# Nanobody mutations at the interface with CbpM

The target was the chaperone modulator CbpM from Betaproteobacteria.

Target sequence: METPNRLPQVSAVILEEQGNLTLADLGHACAVQAEFIVDLVQEGVLAPAGEAPHRWRFNGAHLVRATVAFRLQRDLGVNLPGAALALQLLDEIEALQARLRALGADPGPSTGTASTPEQNAVRPGGRA

Starting nanobody (VHH), numbered sequentially along the chain: QVQLQESGGGLVQAGGSLRLSCAASGSIFRILLMGWYRQAPGKEREFVAGILDDGEINYADSVKGRFTISRDNDTVYLQMNSLKPEDTAVYYCAAYVPREYSILGATAYWGQGTQVTVSS

Folding the sequences together gives this model.
């Protein structure tokens, strides 16, 4: 774990965004059996780095996808191909939302944009 | 962006207890997973305990029955009882936070680590 080295003060740093979770780590994080994660990879729900299960590395997006897939099965009885379809539709919704933001008709994330940054020396002009 | 502040480590005798805490700040999004990993010198990092946004909890087999994780908003606690010398490690808090403008994206944030030393 090399992340906490050069931190200026209190910053948490994401150096493992490219995927530092093993198969076992992801199963633990999602509270599911490793076999379920293997099924997700075989179904194309997850596409980890690495060519074999002992070399797979997963990131935070894989964690979210696995969690959503598991909850669809557990809570709604959706089979694995159905969960894969649902995740593809969620990916498409995200792409459409990105297009709307680019066109200025921004629905945004459901959180407002009330947080305003300016007080600290935010920009080279010293203004917000 | 998100900052994690860990506390509660230290030196303790075998059989003793410690309580770790980790407070996340700077996130306006629901944190999907908060938990702890640990790394002993010369060993790989290993999962210890985690708690998901819906309250589901998971523990590594090596700590089940001895450690208890709990969460209050964006602060997570790890109560470590019946400590053994093999629990000696740096304990890292981790938080998986959804990314703005992403439905299925999350970013992992890590704390600086807190040393736990269990002497025999």

All structures and binding outcomes here are predictions, with no experimental measurement behind them.

## CDR2 and CDR3 near target H28, V64 and R71

Round 1 changed N to G at position 58 of the binder, in CDR2. N58 had rested against target H28 and A31 and hydrogen-bonded to the H28 backbone. Predicted binding was much stronger, and the mutant became the template for further mutation. G58 only grazed H28, while binder F47 gained contact with target D25 and binder L33 lost contact with target A29. Removing the side chain may have let this face settle more comfortably against the target, outweighing the lost hydrogen bond.

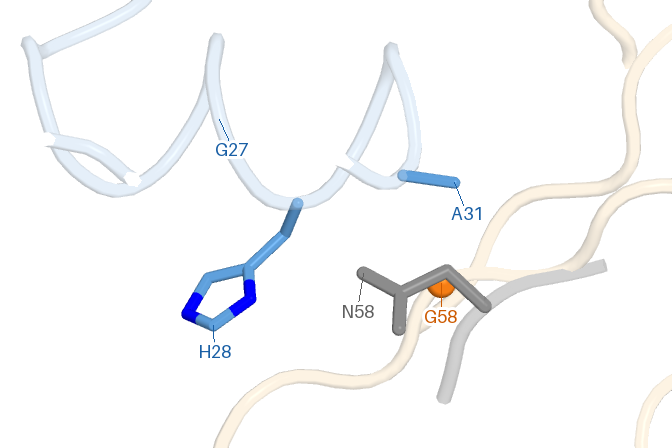
N to G at position 58 near target G27, H28 and A31, with the old side chain in gray, the new one in orange and target residues in blue. Only one of the repeated predictions is pictured each time, with dashes for its possible hydrogen bonds; the text follows the consensus of the predictions, so the two can differ.

Round 2 mutated G to K at position 105 in CDR3, where the glycine had lightly touched target V64. The calculation disfavored the change. K105 merely brushed target A61 and V64, while binder I103 came away from target I93, and binder L104 from target R65 and V68. The lysine probably disturbed a loop shape that glycine's flexible backbone had allowed.

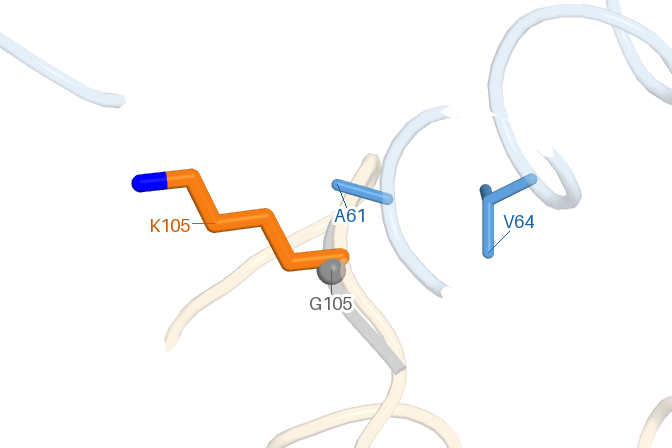
G to K at position 105, beside target A61 and V64.

In round 3, the mutation was D to H at position 53, a CDR2 site that had formed a salt bridge with target R71. This was expected to hurt binding severely. The mutant could not be placed reliably on the target, so its contacts were unknown. Histidine is bulkier and mostly neutral, and the lost charge pairing was a likely cause.

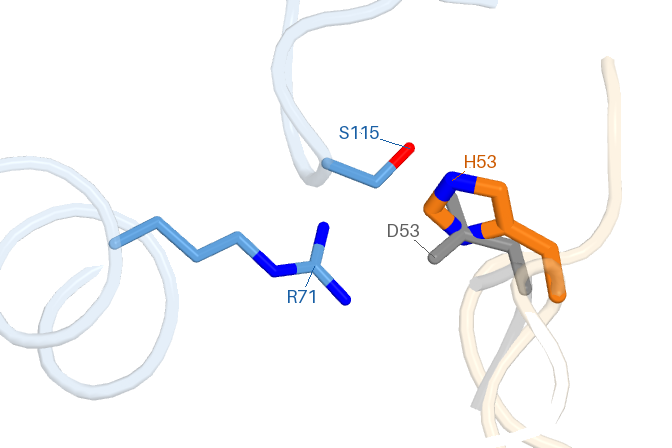
D to H at position 53, with the variant laid onto the earlier design's pose and target R71 and S115 drawn.

Round 4 introduced A to N at position 106 in CDR3. The alanine had made only glancing contact with target E16, G60, A61 and V64. Predicted binding fell sharply, and no dependable pose emerged. A polar amide may have been a poor match for the largely nonpolar surface around G60 and V64.

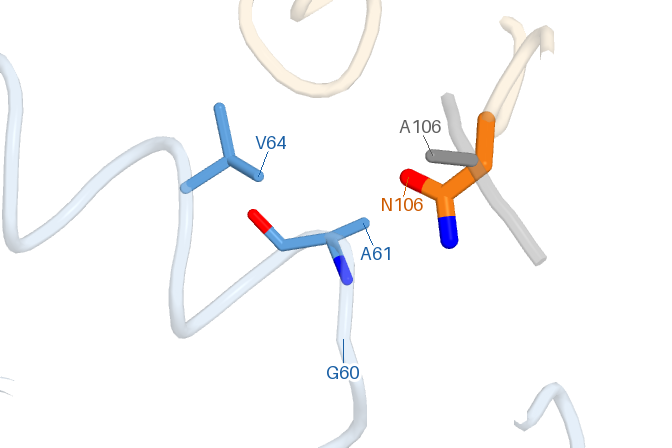
A to N at position 106, with target G60, A61 and V64.

## CDR3 near target L90 and E94

Round 5 replaced L with R at position 104. The leucine had nestled among target V64, R65, V68, L87 and L90, a mostly hydrophobic patch on the helices. The mutation was strongly disfavored by the calculation. R104 left that patch and formed salt bridges with target D91 and E94. Binder E56 lost its salt bridge to target R74, and binder Y101 and I103 lost contact with target R101 and I93, respectively. The new charge pairs apparently could not repay the loss of hydrophobic packing.

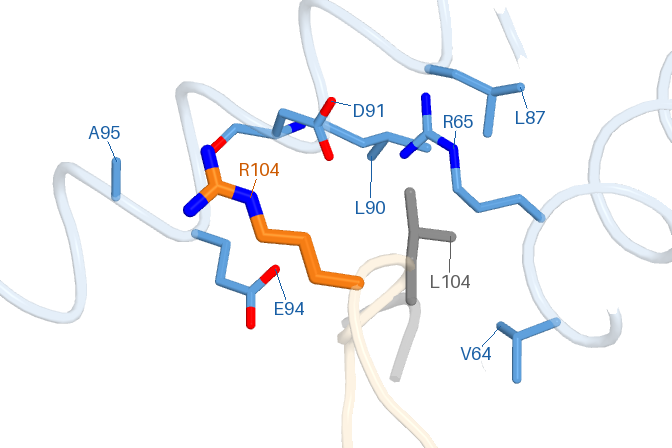
L to R at position 104, among target V64, R65, L87, L90, D91, E94 and A95.

Round 6 changed S to G at position 102, where the serine had hydrogen-bonded to target E94. Predicted binding was weaker. G102 stayed only in faint contact with E94, suggesting that a side chain able to donate a hydrogen bond to this carboxylate was useful. Extra loop flexibility may also have contributed.

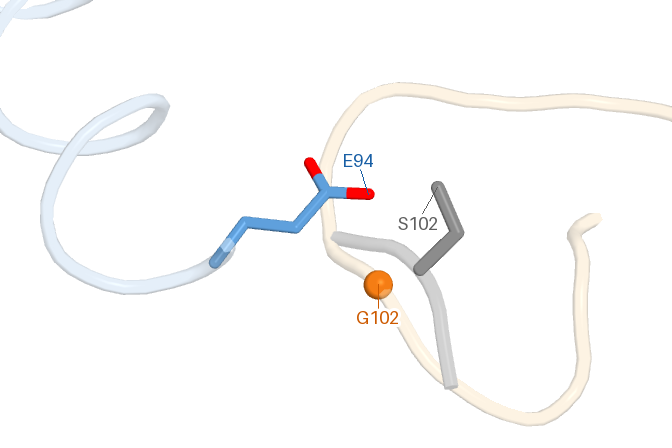
S to G at position 102, next to target E94.

## The three CDRs across the target surface

The round 7 mutation was L to Q at position 32 in CDR1, whose side chain had lain against target L63 and V64. It was expected to hurt greatly, and the modelled placement became uncertain. Glutamine is not far from leucine in size, so the likelier problem was a polar group facing hydrophobic partners.

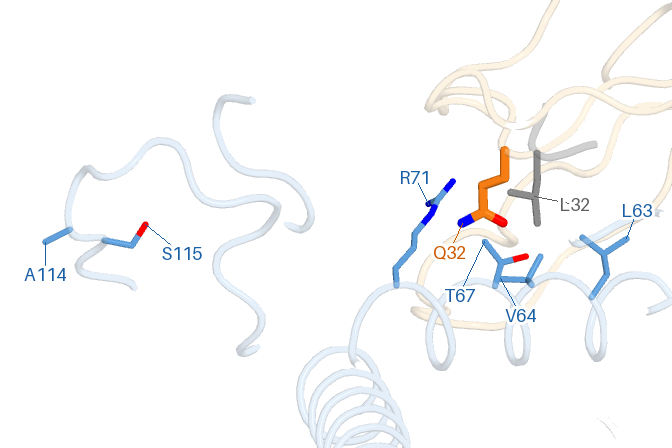
L to Q at position 32, with target L63, V64, T67, R71, A114 and S115.

Round 8 tested A to E at position 106, where the template's alanine still skimmed target E16, G60, A61 and V64. Predicted binding was far weaker, again without a trustworthy pose. Burying a carboxylate against a nonpolar surface is costly, and the nearby target E16 might have repelled it. Since neutral asparagine had also fared badly, charge alone was unlikely to be the explanation.

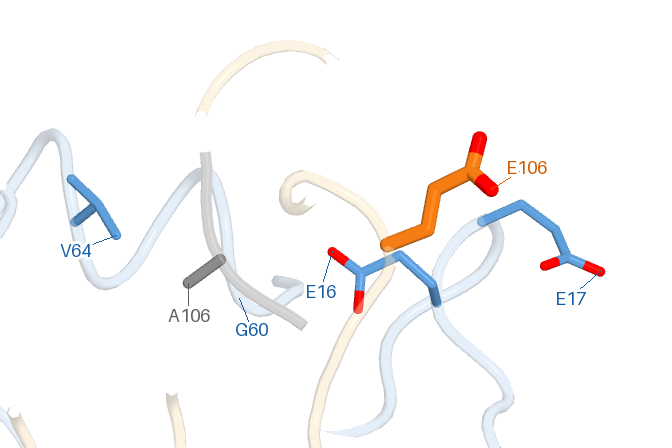
A to E at position 106, with the variant laid onto the earlier design's pose and target E16, E17, G60 and V64 drawn.

In round 9, Y to P at position 101 altered a CDR3 residue that had leaned on target R101. The calculation disfavored this mutation. P101 kept no consistent contact with the target. An aromatic ring can lie along an arginine side chain, and proline probably gave up that packing while also constraining the loop backbone.

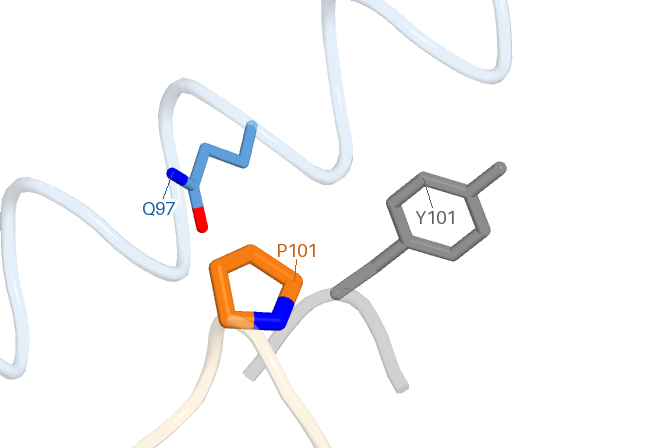
Y to P at position 101, with the old binder laid onto the new pose and target Q97 drawn.

Round 10 mutated Y to A at position 109, at the end of CDR3. In the template, the tyrosine had covered target A12 and I14. The change was expected to hurt binding. A109 had no lasting partner on the target, presumably because a methyl group could not reach the nonpolar residues that the ring had touched.

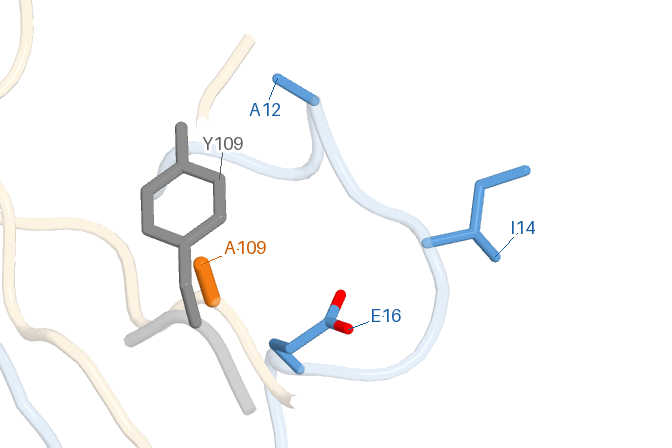
Y to A at position 109, near target A12, I14 and E16.

Round 11 changed D to N at position 54 in CDR2. The aspartate had pressed against target R71 and formed salt bridges with both R71 and R74. Predicted binding dropped steeply, and the complex could not be modelled with confidence. Asparagine keeps nearly the same shape but has no charge, which pointed to the negative charge as the important feature.

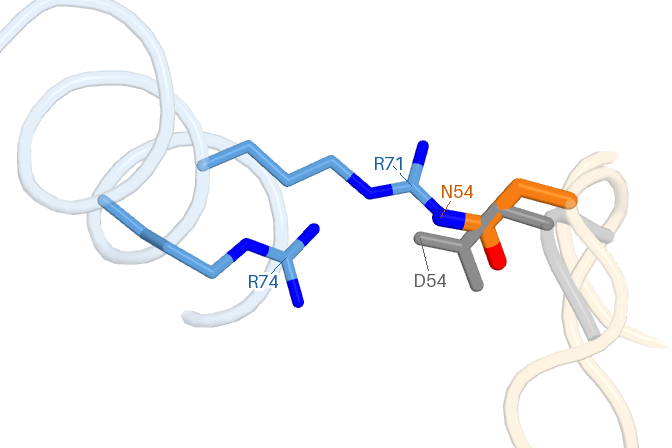
D to N at position 54, facing target R71 and R74.

Round 12 made the mutation A to V at position 106, at the alanine that lightly contacted target E16, G60, A61 and V64. The calculation favored it, and this design, which retained G58, became the template. V106 packed against target G60 and V64. Binder L104 gained a backbone hydrogen bond to target E94 but lost contact with R65 and V68, and the salt bridge from binder E56 to target R74 disappeared. Taken with the asparagine and glutamate results, this suggested room for a little more bulk, provided it was nonpolar.

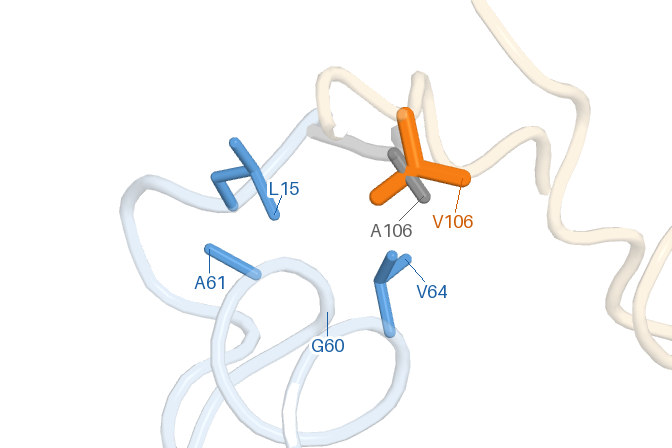
A to V at position 106, with target L15, G60, A61 and V64.

## CDR3 residues 102 to 104 against the target helices

Round 13 changed L to Q at position 104. In the new template, the leucine had contacted target V64, L87 and L90, with its backbone hydrogen-bonded to E94. Predicted binding was much weaker. The binder shifted on the target, and Q104 hydrogen-bonded to R65 and D91 while keeping its packing with L90 alone. As with arginine, polar contacts at the rim seemed a poor substitute for filling the hydrophobic patch.

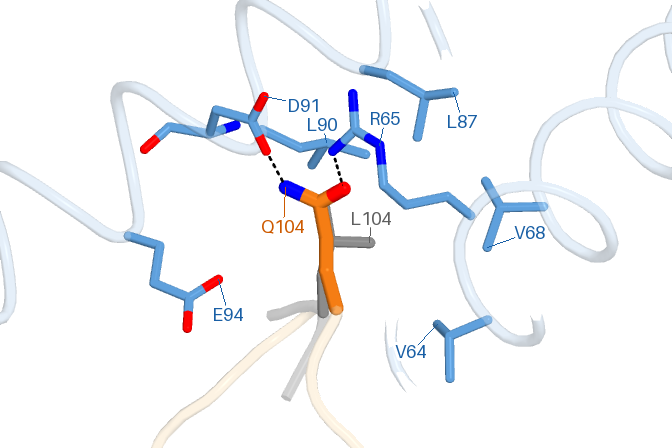
L to Q at position 104, among target V64, R65, V68, L87, L90, D91 and E94.

For round 14, the mutation was S to R at position 102, the serine hydrogen-bonded to target E94. Predicted binding was essentially unchanged, and the template was kept. R102 lay against E94 and formed a salt bridge with it, and the pose moved. Binder L4 gained a backbone hydrogen bond to target S11, and binder E56 again paired with target R74. Binder L104 regained contact with V68 but lost its backbone bond to E94. Serine and arginine could both engage E94, as glycine could not, but the added interactions brought no evident net benefit.

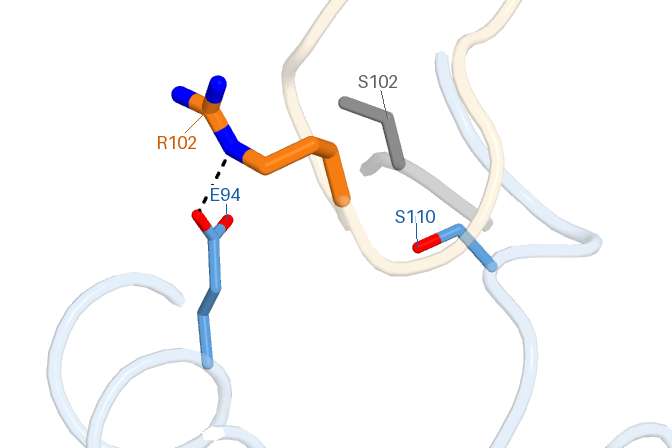
S to R at position 102, with target E94 and S110.

Round 15 exchanged I for L at position 103. The isoleucine had sat against target L90, I93 and E94, with a backbone hydrogen bond to E94. The calculation showed no clear preference, so the template stayed. L103 kept the backbone bond and the I93 contact but no longer packed on L90 or E94. Binder Y109 gained contact with target V13, while binder W110 met I14 and made a backbone hydrogen bond with A12. The similar hydrophobic side chain appeared to be tolerated, with gains and losses perhaps cancelling.

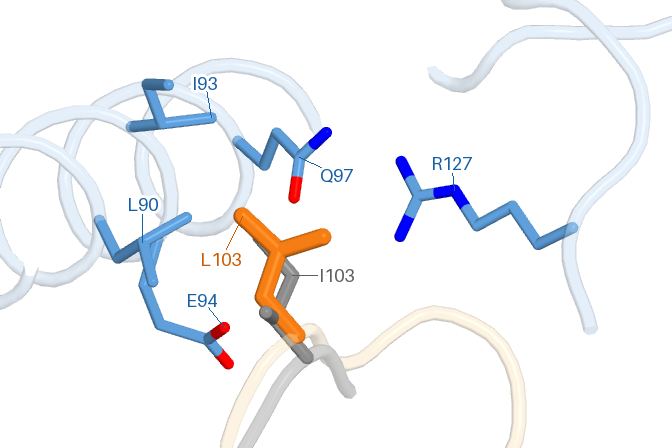
I to L at position 103, with target L90, I93, E94, Q97 and R127.

## The whole interface

The best design was the round 12 template, carrying N to G at position 58 and A to V at position 106. Its predicted binding was far stronger than that of the starting nanobody, and its interface was modelled with confidence.

Final sequence: QVQLQESGGGLVQAGGSLRLSCAASGSIFRILLMGWYRQAPGKEREFVAGILDDGEIGYADSVKGRFTISRDNDTVYLQMNSLKPEDTAVYYCAAYVPREYSILGVTAYWGQGTQVTVSS

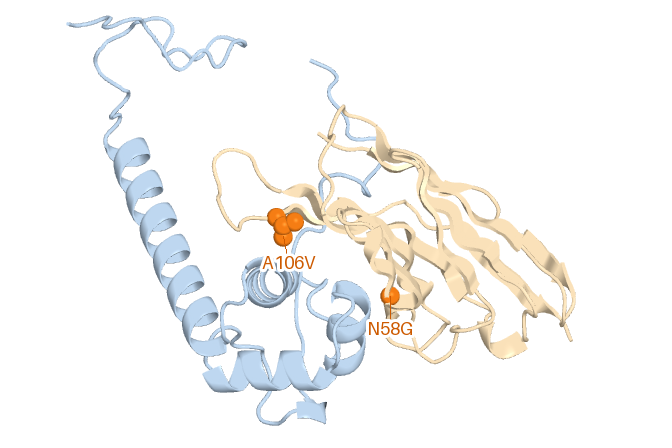
The final complex, with the target in pale blue, the binder in pale orange and the side chains that differ from the start as orange spheres.

The predictions favored a hydrophobic core: binder L32 on target L63 and V64, L104 on target V64, L87 and L90, and V106 on target G60 and V64. Beside it, isoleucine or leucine served at position 103, and tyrosines were preferred at positions 101 and 109, although Y109 was not among the final model's main contacts. Target R71 and R74 called for acidic partners, supplied by binder D53 and D54, and target E94 for a hydrogen-bond donor such as serine or arginine at position 102. Glycine was preferred over the one alternative compared at each of positions 58 and 105.

The calculations weighed most heavily against losing the charge at position 53 or 54 and against polar or charged side chains at positions 32, 104 and 106, even when, as at 104, these made new hydrogen bonds or salt bridges.